# Single-residue variants of a nanobody designed against NicS

The target was the HTH-type transcriptional repressor NicS from Burkholderiaceae.

Target sequence: MPSSDTSAKRQPTAKRTRGRPSGTAHVGFDSLLRCARQRFAKQGYAATSVREIAGLAGVDPALMAHHFGSKEGLWTAVVDQLAAQLAQLIETTKQLRNSRMSPIERIRQALTLLTDSVFENPDIGMFLSTATTEHGERLNVLVERLISPYRDALIPLLEDAIEAGKMKPHDPELLHAMIVNSISNTISYGHVLEKFSTLPEQPEKFKQGVLEIAMGLLR

Starting nanobody (numbered sequentially, not by an antibody scheme): QVQLQESGGGLVQAGGSLRLSCTTSGFDFSGSFLSWFRQAPGEEREFVGEIYVTAEITRYADSVKGRFTISRDNAKNTFYLQMNSLKTEDTAVYYCARSRFLAIGGGPEGADPWGQGTQVTVSS

Modelled complex:
Amino acid sequence: MPSSDTSAKRQPTAKRTRGRPSGTAHVGFDSLLRCARQRFAKQGYAATSVREIAGLAGVDPALMAHHFGSKEGLWTAVVDQLAAQLAQLIETTKQLRNSRMSPIERIRQALTLLTDSVFENPDIGMFLSTATTEHGERLNVLVERLISPYRDALIPLLEDAIEAGKMKPHDPELLHAMIVNSISNTISYGHVLEKFSTLPEQPEKFKQGVLEIAMGLLR
Amino acid sequence: QVQLQESGGGLVQAGGSLRLSCTTSGFDFSGSFLSWFRQAPGEEREFVGEIYVTAEITRYADSVKGRFTISRDNAKNTFYLQMNSLKTEDTAVYYCARSRFLAIGGGPEGADPWGQGTQVTVSS
Repeated sequence: MPSSDTSAKRQPTAKRTRGRPSGTAHVGFDSLLRCARQRFAKQGYAATSVREIAGLAGVDPALMAHHFGSKEGLWTAVVDQLAAQLAQLIETTKQLRNSRMSPIERIRQALTLLTDSVFENPDIGMFLSTATTEHGERLNVLVERLISPYRDALIPLLEDAIEAGKMKPHDPELLHAMIVNSISNTISYGHVLEKFSTLPEQPEKFKQGVLEIAMGLLR
Repeated sequence: QVQLQESGGGLVQAGGSLRLSCTTSGFDFSGSFLSWFRQAPGEEREFVGEIYVTAEITRYADSVKGRFTISRDNAKNTFYLQMNSLKTEDTAVYYCARSRFLAIGGGPEGADPWGQGTQVTVSS
């Protein structure tokens, strides 16, 4: 009797005896989705295959087909994973409006949170850069589930600062788009900047420079 | 060197109140969260609440919202978890932890360092 065989088959179909929130697959769903995110970021939707992702993640392709149904289902799951991962950023950004800080300082804190999040996970910015080239239903999913919630948190802060006379009265939607794109792309593609500058080799100085330039765009 | 130490745990009757302390040393919380987690026997650690220190923004798990409050002392060395209207379900080891950045997913995996924990027992 091979003992390793019994230890590998610990997937009972019986009751939920623990309140543990885990996926139905006993393999790492989060790891799989991160792999998918990275491939979508590098190659785009059209050039990425589900079989390739399954191979890279070490996951049975049949399990992927069962859970996600299609490449478009996998795309939606990647977007949902990102939205869940950024939920704290979005909620904290919303709450800045109720803080005792000035309108401009609220924006500085919002952009600090964004900068730190992208710096810790640069594949987020890489994914967003590539994913926004999509059209149709895939773009709709991206906008509704990820972009709009963050936009909804940031726009009121920008509007408050404009109303208070602390910023030039540009279209807040344009400001949001330019600020988010500049922060995300500069950090996520820092290896391009490295060809011309040593700044990315100094992470804290790099982050601070990005933040100061982004704040300068608003004034 | 970032260090956290919880204190103030103990035995309390249901409906009672208790205040936990998290004494901090060796760091600046700019851009950081101070979070409280708890772990009942046989359970995973669960989020209780946190404070984004720079903006003084707090948020709480639904199970404790309205009953628990996070605050900080004037010397800025100690964070508090004020627990009111305690229930037997609140029995757990309580931990404070620092999250340097918004952790992806918001769970305990993004927190470092952790305190050693303090036991809270709520009797019926």

All structures and effects on binding described here were computed, not measured.

## Trial 1: Y52R

Binder Tyr52, in CDR2, packed against target Thr92 and Leu113 and hydrogen-bonded to Gln109. The Y52R variant was predicted to perform far worse than its parent, the starting design. It could not be placed reliably on NicS, possibly because a flexible, charged chain cannot reproduce the ring's packing.

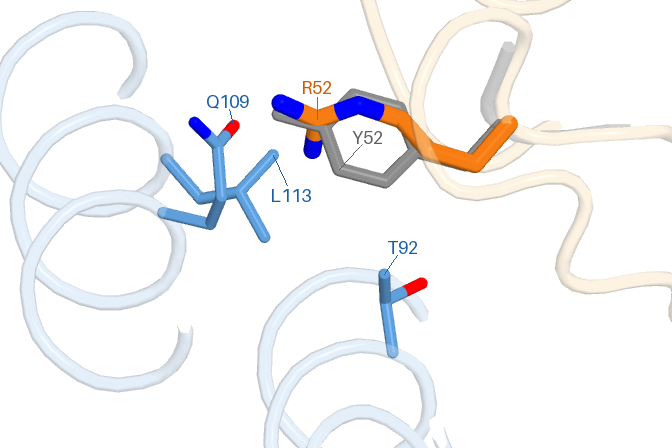
Y52R laid onto the parent's pose, with the old side chain in gray, the new one in orange, and target Thr92, Gln109 and Leu113 in blue. Throughout, dashed lines are the polar contacts of just the one model drawn; the text follows the consensus of the predictions, so the two can differ.

## Trial 2: G105M

Binder Gly105, in CDR3, had no persistent target contact. The binding prediction for G105M was a large loss, and no dependable complex emerged. Contacts did not explain this, although the loop may need glycine's small size or backbone freedom.

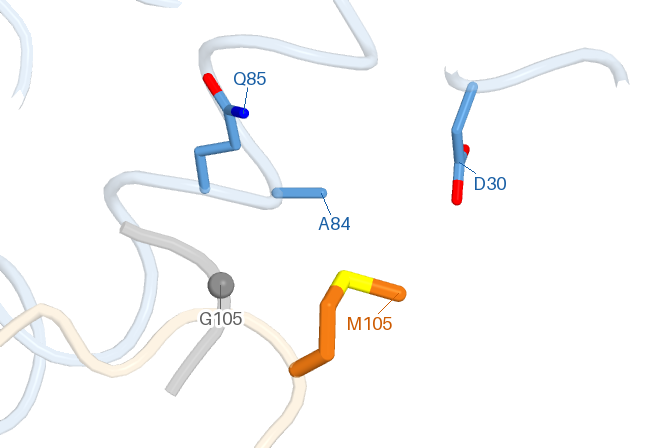
G105M with target Asp30, Ala84 and Gln85.

## Trial 3: S99R

Binder Ser99, in CDR3, also lacked a stable target contact. Given S99R, binding was expected to improve greatly, and the variant became the parent. Arg99 did not engage NicS steadily either, but the binder shifted, and its Ile57 replaced Tyr52 against target Thr92. The benefit may have been indirect, perhaps through the shape of CDR3.

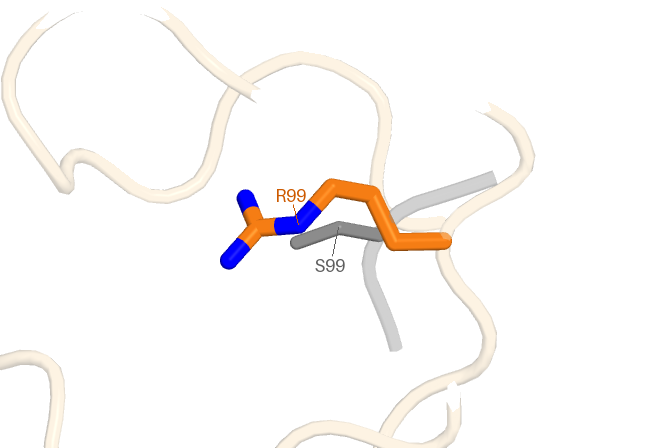
S99R, with no target residue near enough to be drawn.

## Trial 4: T54A

Binder Thr54, in CDR2, rested against target Gln109. The T54A variant was predicted to outperform the parent and was carried forward. Ala54 only grazed target Met101 and Gln109. In the altered pose, binder Phe33 gained packing with target Gln88 and Thr92, and binder Glu50 hydrogen-bonded to Gln88, while binder Ile57 and Leu102 gave up some packing. A smaller side chain may have let neighboring residues settle more favorably.

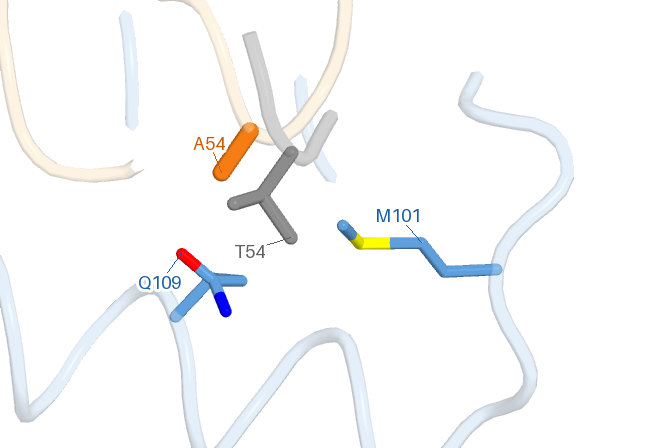
T54A with target Met101 and Gln109.

## Trial 5: I104L

Binder Ile104, in CDR3, lay against target Ala84 and Gln85. The computed effect of I104L on binding was a loss. Leu104 held no lasting contact, the pose moved, and the backbone hydrogen bonds from binder Phe101 and Leu102 to target Glu120 disappeared. Leucine matches isoleucine in size but branches farther from the backbone, suggesting that shape mattered here.

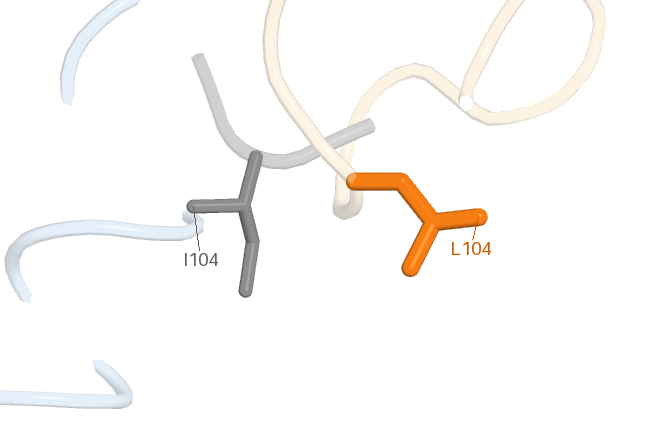
I104L, with the parent laid onto the new pose and no target residue close enough to show.

## Trial 6: I104R

This edit put a charged residue in place of binder Ile104, which contacted target Ala84 and Gln85. With I104R, diminished binding was expected. Arg104 formed a salt bridge with target Asp30 and still touched Ala84, but its packing with Gln85 was lost, as was binder Glu50's hydrogen bond to target Gln88. The new charge pair apparently did not compensate for a poorer fit.

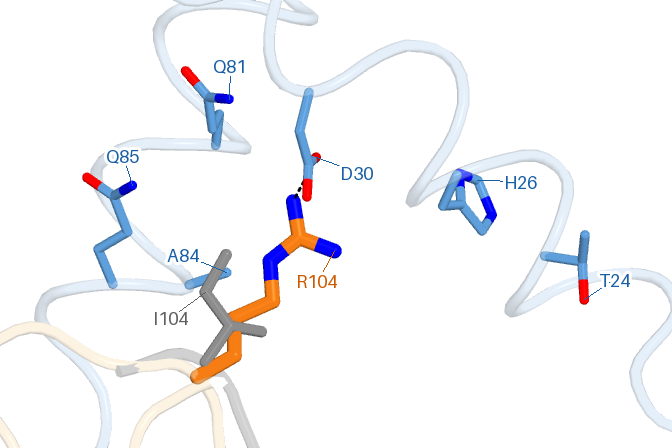
I104R with target residues including Asp30, Ala84 and Gln85.

## Trial 7: F101N

Binder Phe101, in CDR3, contacted target Leu113, Asp116, Ser117 and Glu120, and its backbone hydrogen-bonded to Glu120. The F101N variant was modelled as performing worse than the parent. Asn101 kept only the packing with Glu120, and in the shifted pose binder Leu102 also lost its backbone bond to that residue. The small amide probably covered too little of the helix to hold the loop in place.

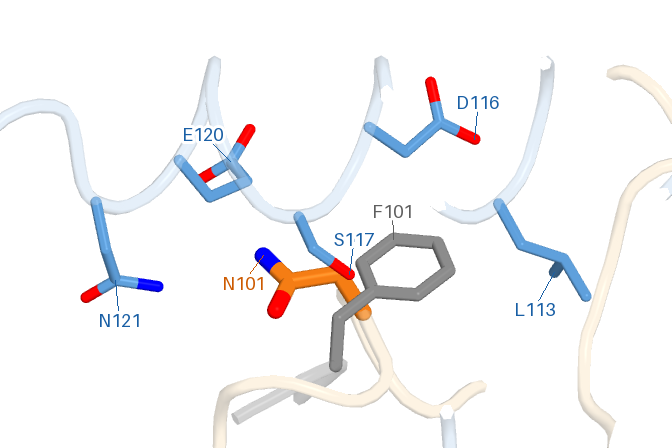
F101N with target Leu113, Asp116, Ser117, Glu120 and Asn121.

## Trial 8: R59N

Binder Arg59, in CDR2, made only marginal contact with target Gln88. The binding prediction for R59N was essentially no change, and the parent was retained. Asn59 had no consistent contact, in keeping with a peripheral position. The pose shifted and the backbone bonds to target Glu120 were lost here too, so their loss alone may not explain the results for I104L and F101N.

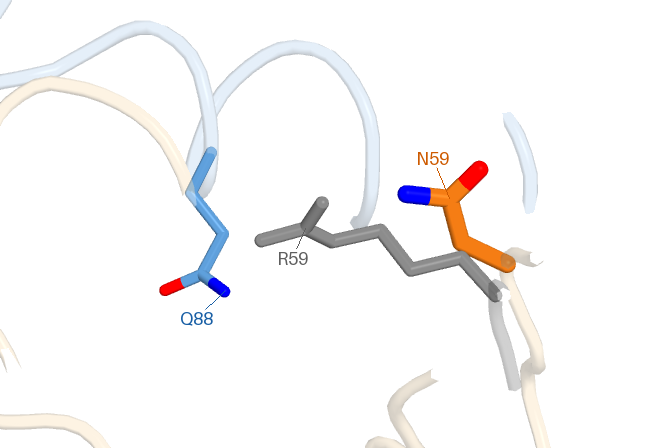
R59N with target Gln88.

## Trial 9: F33Y

Binder Phe33, in CDR1, packed against target Gln88, Thr92 and Leu113. Given F33Y, much weaker binding was expected. Tyr33 hydrogen-bonded to Thr92 and still packed with Thr92 and Leu113, but not with Gln88. The binder moved, and CDR3 lost its backbone bonds to target Glu120. The site may have been unable to accommodate the hydroxyl without disturbing the wider interface.

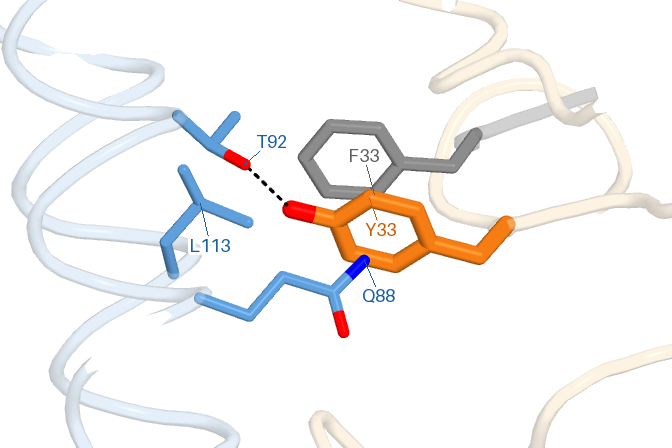
F33Y with target Gln88, Thr92 and Leu113.

## Trial 10: F33S

This edit removed the ring of binder Phe33, which lay against target Gln88, Thr92 and Leu113. The F33S variant was predicted to fare far worse than the parent. Ser33 made no sustained contact, and although binder Tyr52 and Ala54 gained packing with target Gln109 in the new pose, binder Ala55 and Phe101 lost contacts. Serine was probably too small and polar to fill the vacated space.

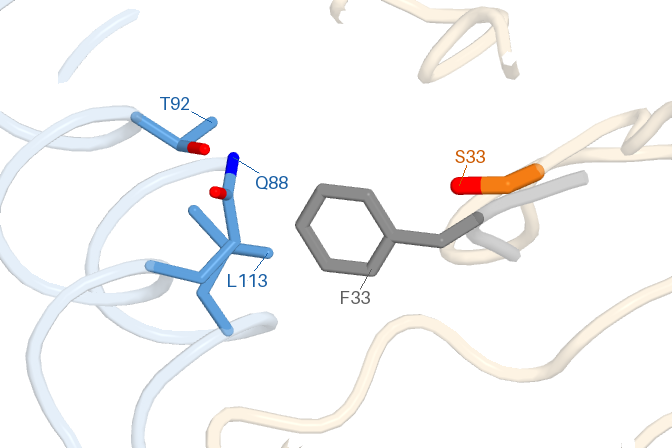
F33S with target Gln88, Thr92 and Leu113.

## Trial 11: G31R

Binder Gly31, in CDR1, only brushed target Asp116. The computed effect of G31R on binding was a gain, and this variant became the parent. Arg31 packed against target Thr112 and formed a salt bridge with Asp116. These additions appeared to outweigh both the nearby positive charge of target Lys207 and the loss of binder Glu50's hydrogen bond to target Gln88.

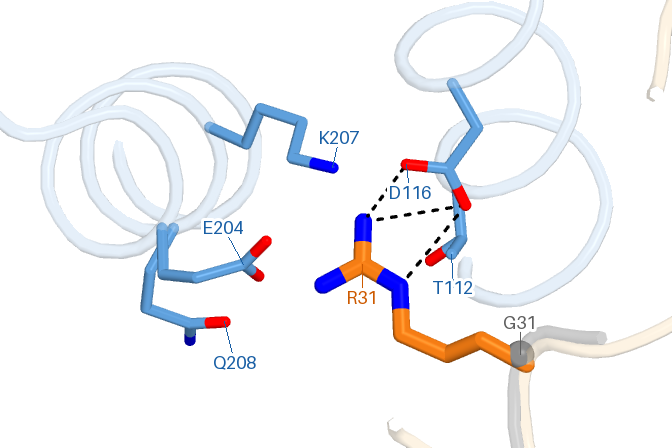
G31R with target residues including Thr112, Asp116 and Lys207.

## Trial 12: I104V

In the new parent, binder Ile104 still touched target Ala84 and Gln85. With I104V, binding was expected to stay about the same, and the edit was not kept. Val104 preserved that packing. Unlike leucine and arginine, valine shares isoleucine's branch at the β-carbon, which may be what suited this stretch of helix.

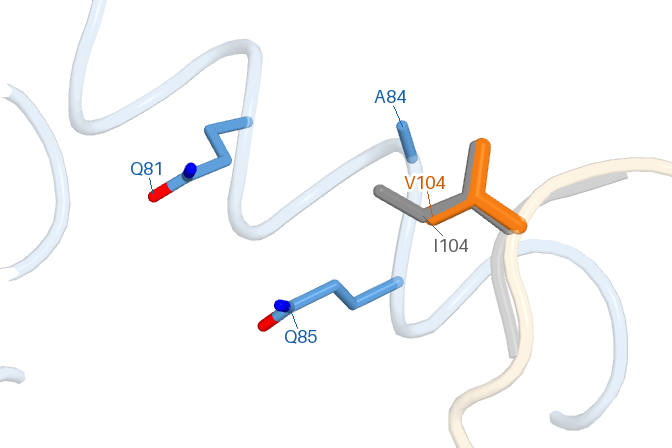
I104V with target Gln81, Ala84 and Gln85.

## Trial 13: Y52N

Binder Tyr52 lay against target Thr92 and Leu113 and hydrogen-bonded to Gln109. The Y52N variant was predicted to perform far worse than the parent, and its placement on NicS was uncertain. Asparagine, like arginine, can form hydrogen bonds, so the shared result suggested a need for tyrosine's ring and geometry.

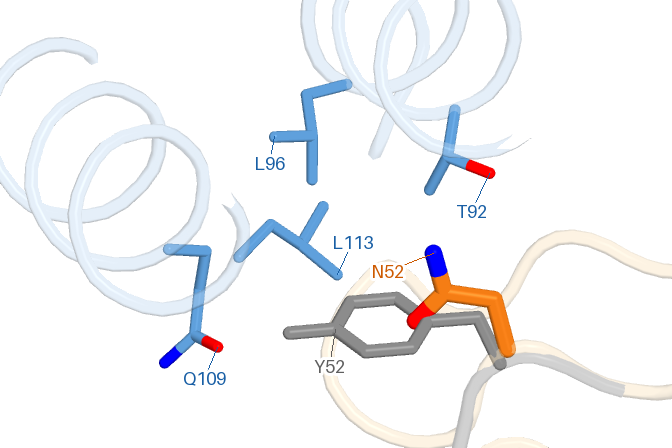
Y52N laid onto the parent's pose, with target Thr92, Leu96, Gln109 and Leu113.

## Trial 14: F33D

This edit introduced a carboxylate where binder Phe33 met target Gln88, Thr92 and Leu113. The binding prediction for F33D was a large loss, with no well-defined binding mode. Aspartate probably combined the loss of ring packing with the cost of burying a charge against uncharged residues.

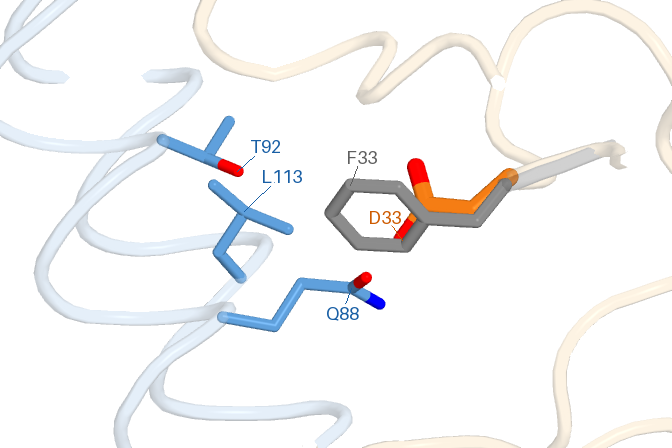
F33D laid onto the parent's pose, with target Gln88, Thr92 and Leu113.

## The G31R/T54A/S99R design

The best design overall carried G31R/T54A/S99R. It was predicted to bind far better than the starting nanobody, and its interface was modelled with confidence.

Final sequence: QVQLQESGGGLVQAGGSLRLSCTTSGFDFSRSFLSWFRQAPGEEREFVGEIYVAAEITRYADSVKGRFTISRDNAKNTFYLQMNSLKTEDTAVYYCARRRFLAIGGGPEGADPWGQGTQVTVSS

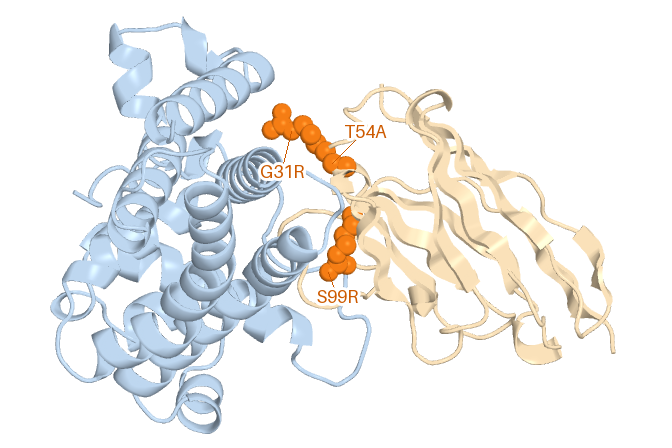
The whole G31R/T54A/S99R complex, with the target in pale blue, the binder in pale orange and the edited side chains as orange spheres.

On this largely helical surface, the predictions favored aromatic binder residues around target Leu113: Phe33 and Tyr52 beside Thr92, and Phe101 extending toward Glu120. They also favored a β-branched hydrophobic residue, isoleucine or valine, at binder position 104 against target Ala84 and Gln85. Arginine was preferred at binder position 31, where it reached target Asp116, as were a small alanine at 54 and, for reasons the contacts left unclear, arginine at 99. Binder Ala55, Ile57 and Leu102 contributed packing but were not varied, while position 59 tolerated asparagine.

The predictions most strongly disfavored replacing binder Tyr52 with arginine or asparagine, Gly105 with methionine, or Phe33 with a more polar residue, even tyrosine. Asparagine at 101 and leucine or arginine at 104 were also unfavorable. At positions 33 and 104, keeping the existing packing was favored over trading it for a new hydrogen bond or salt bridge.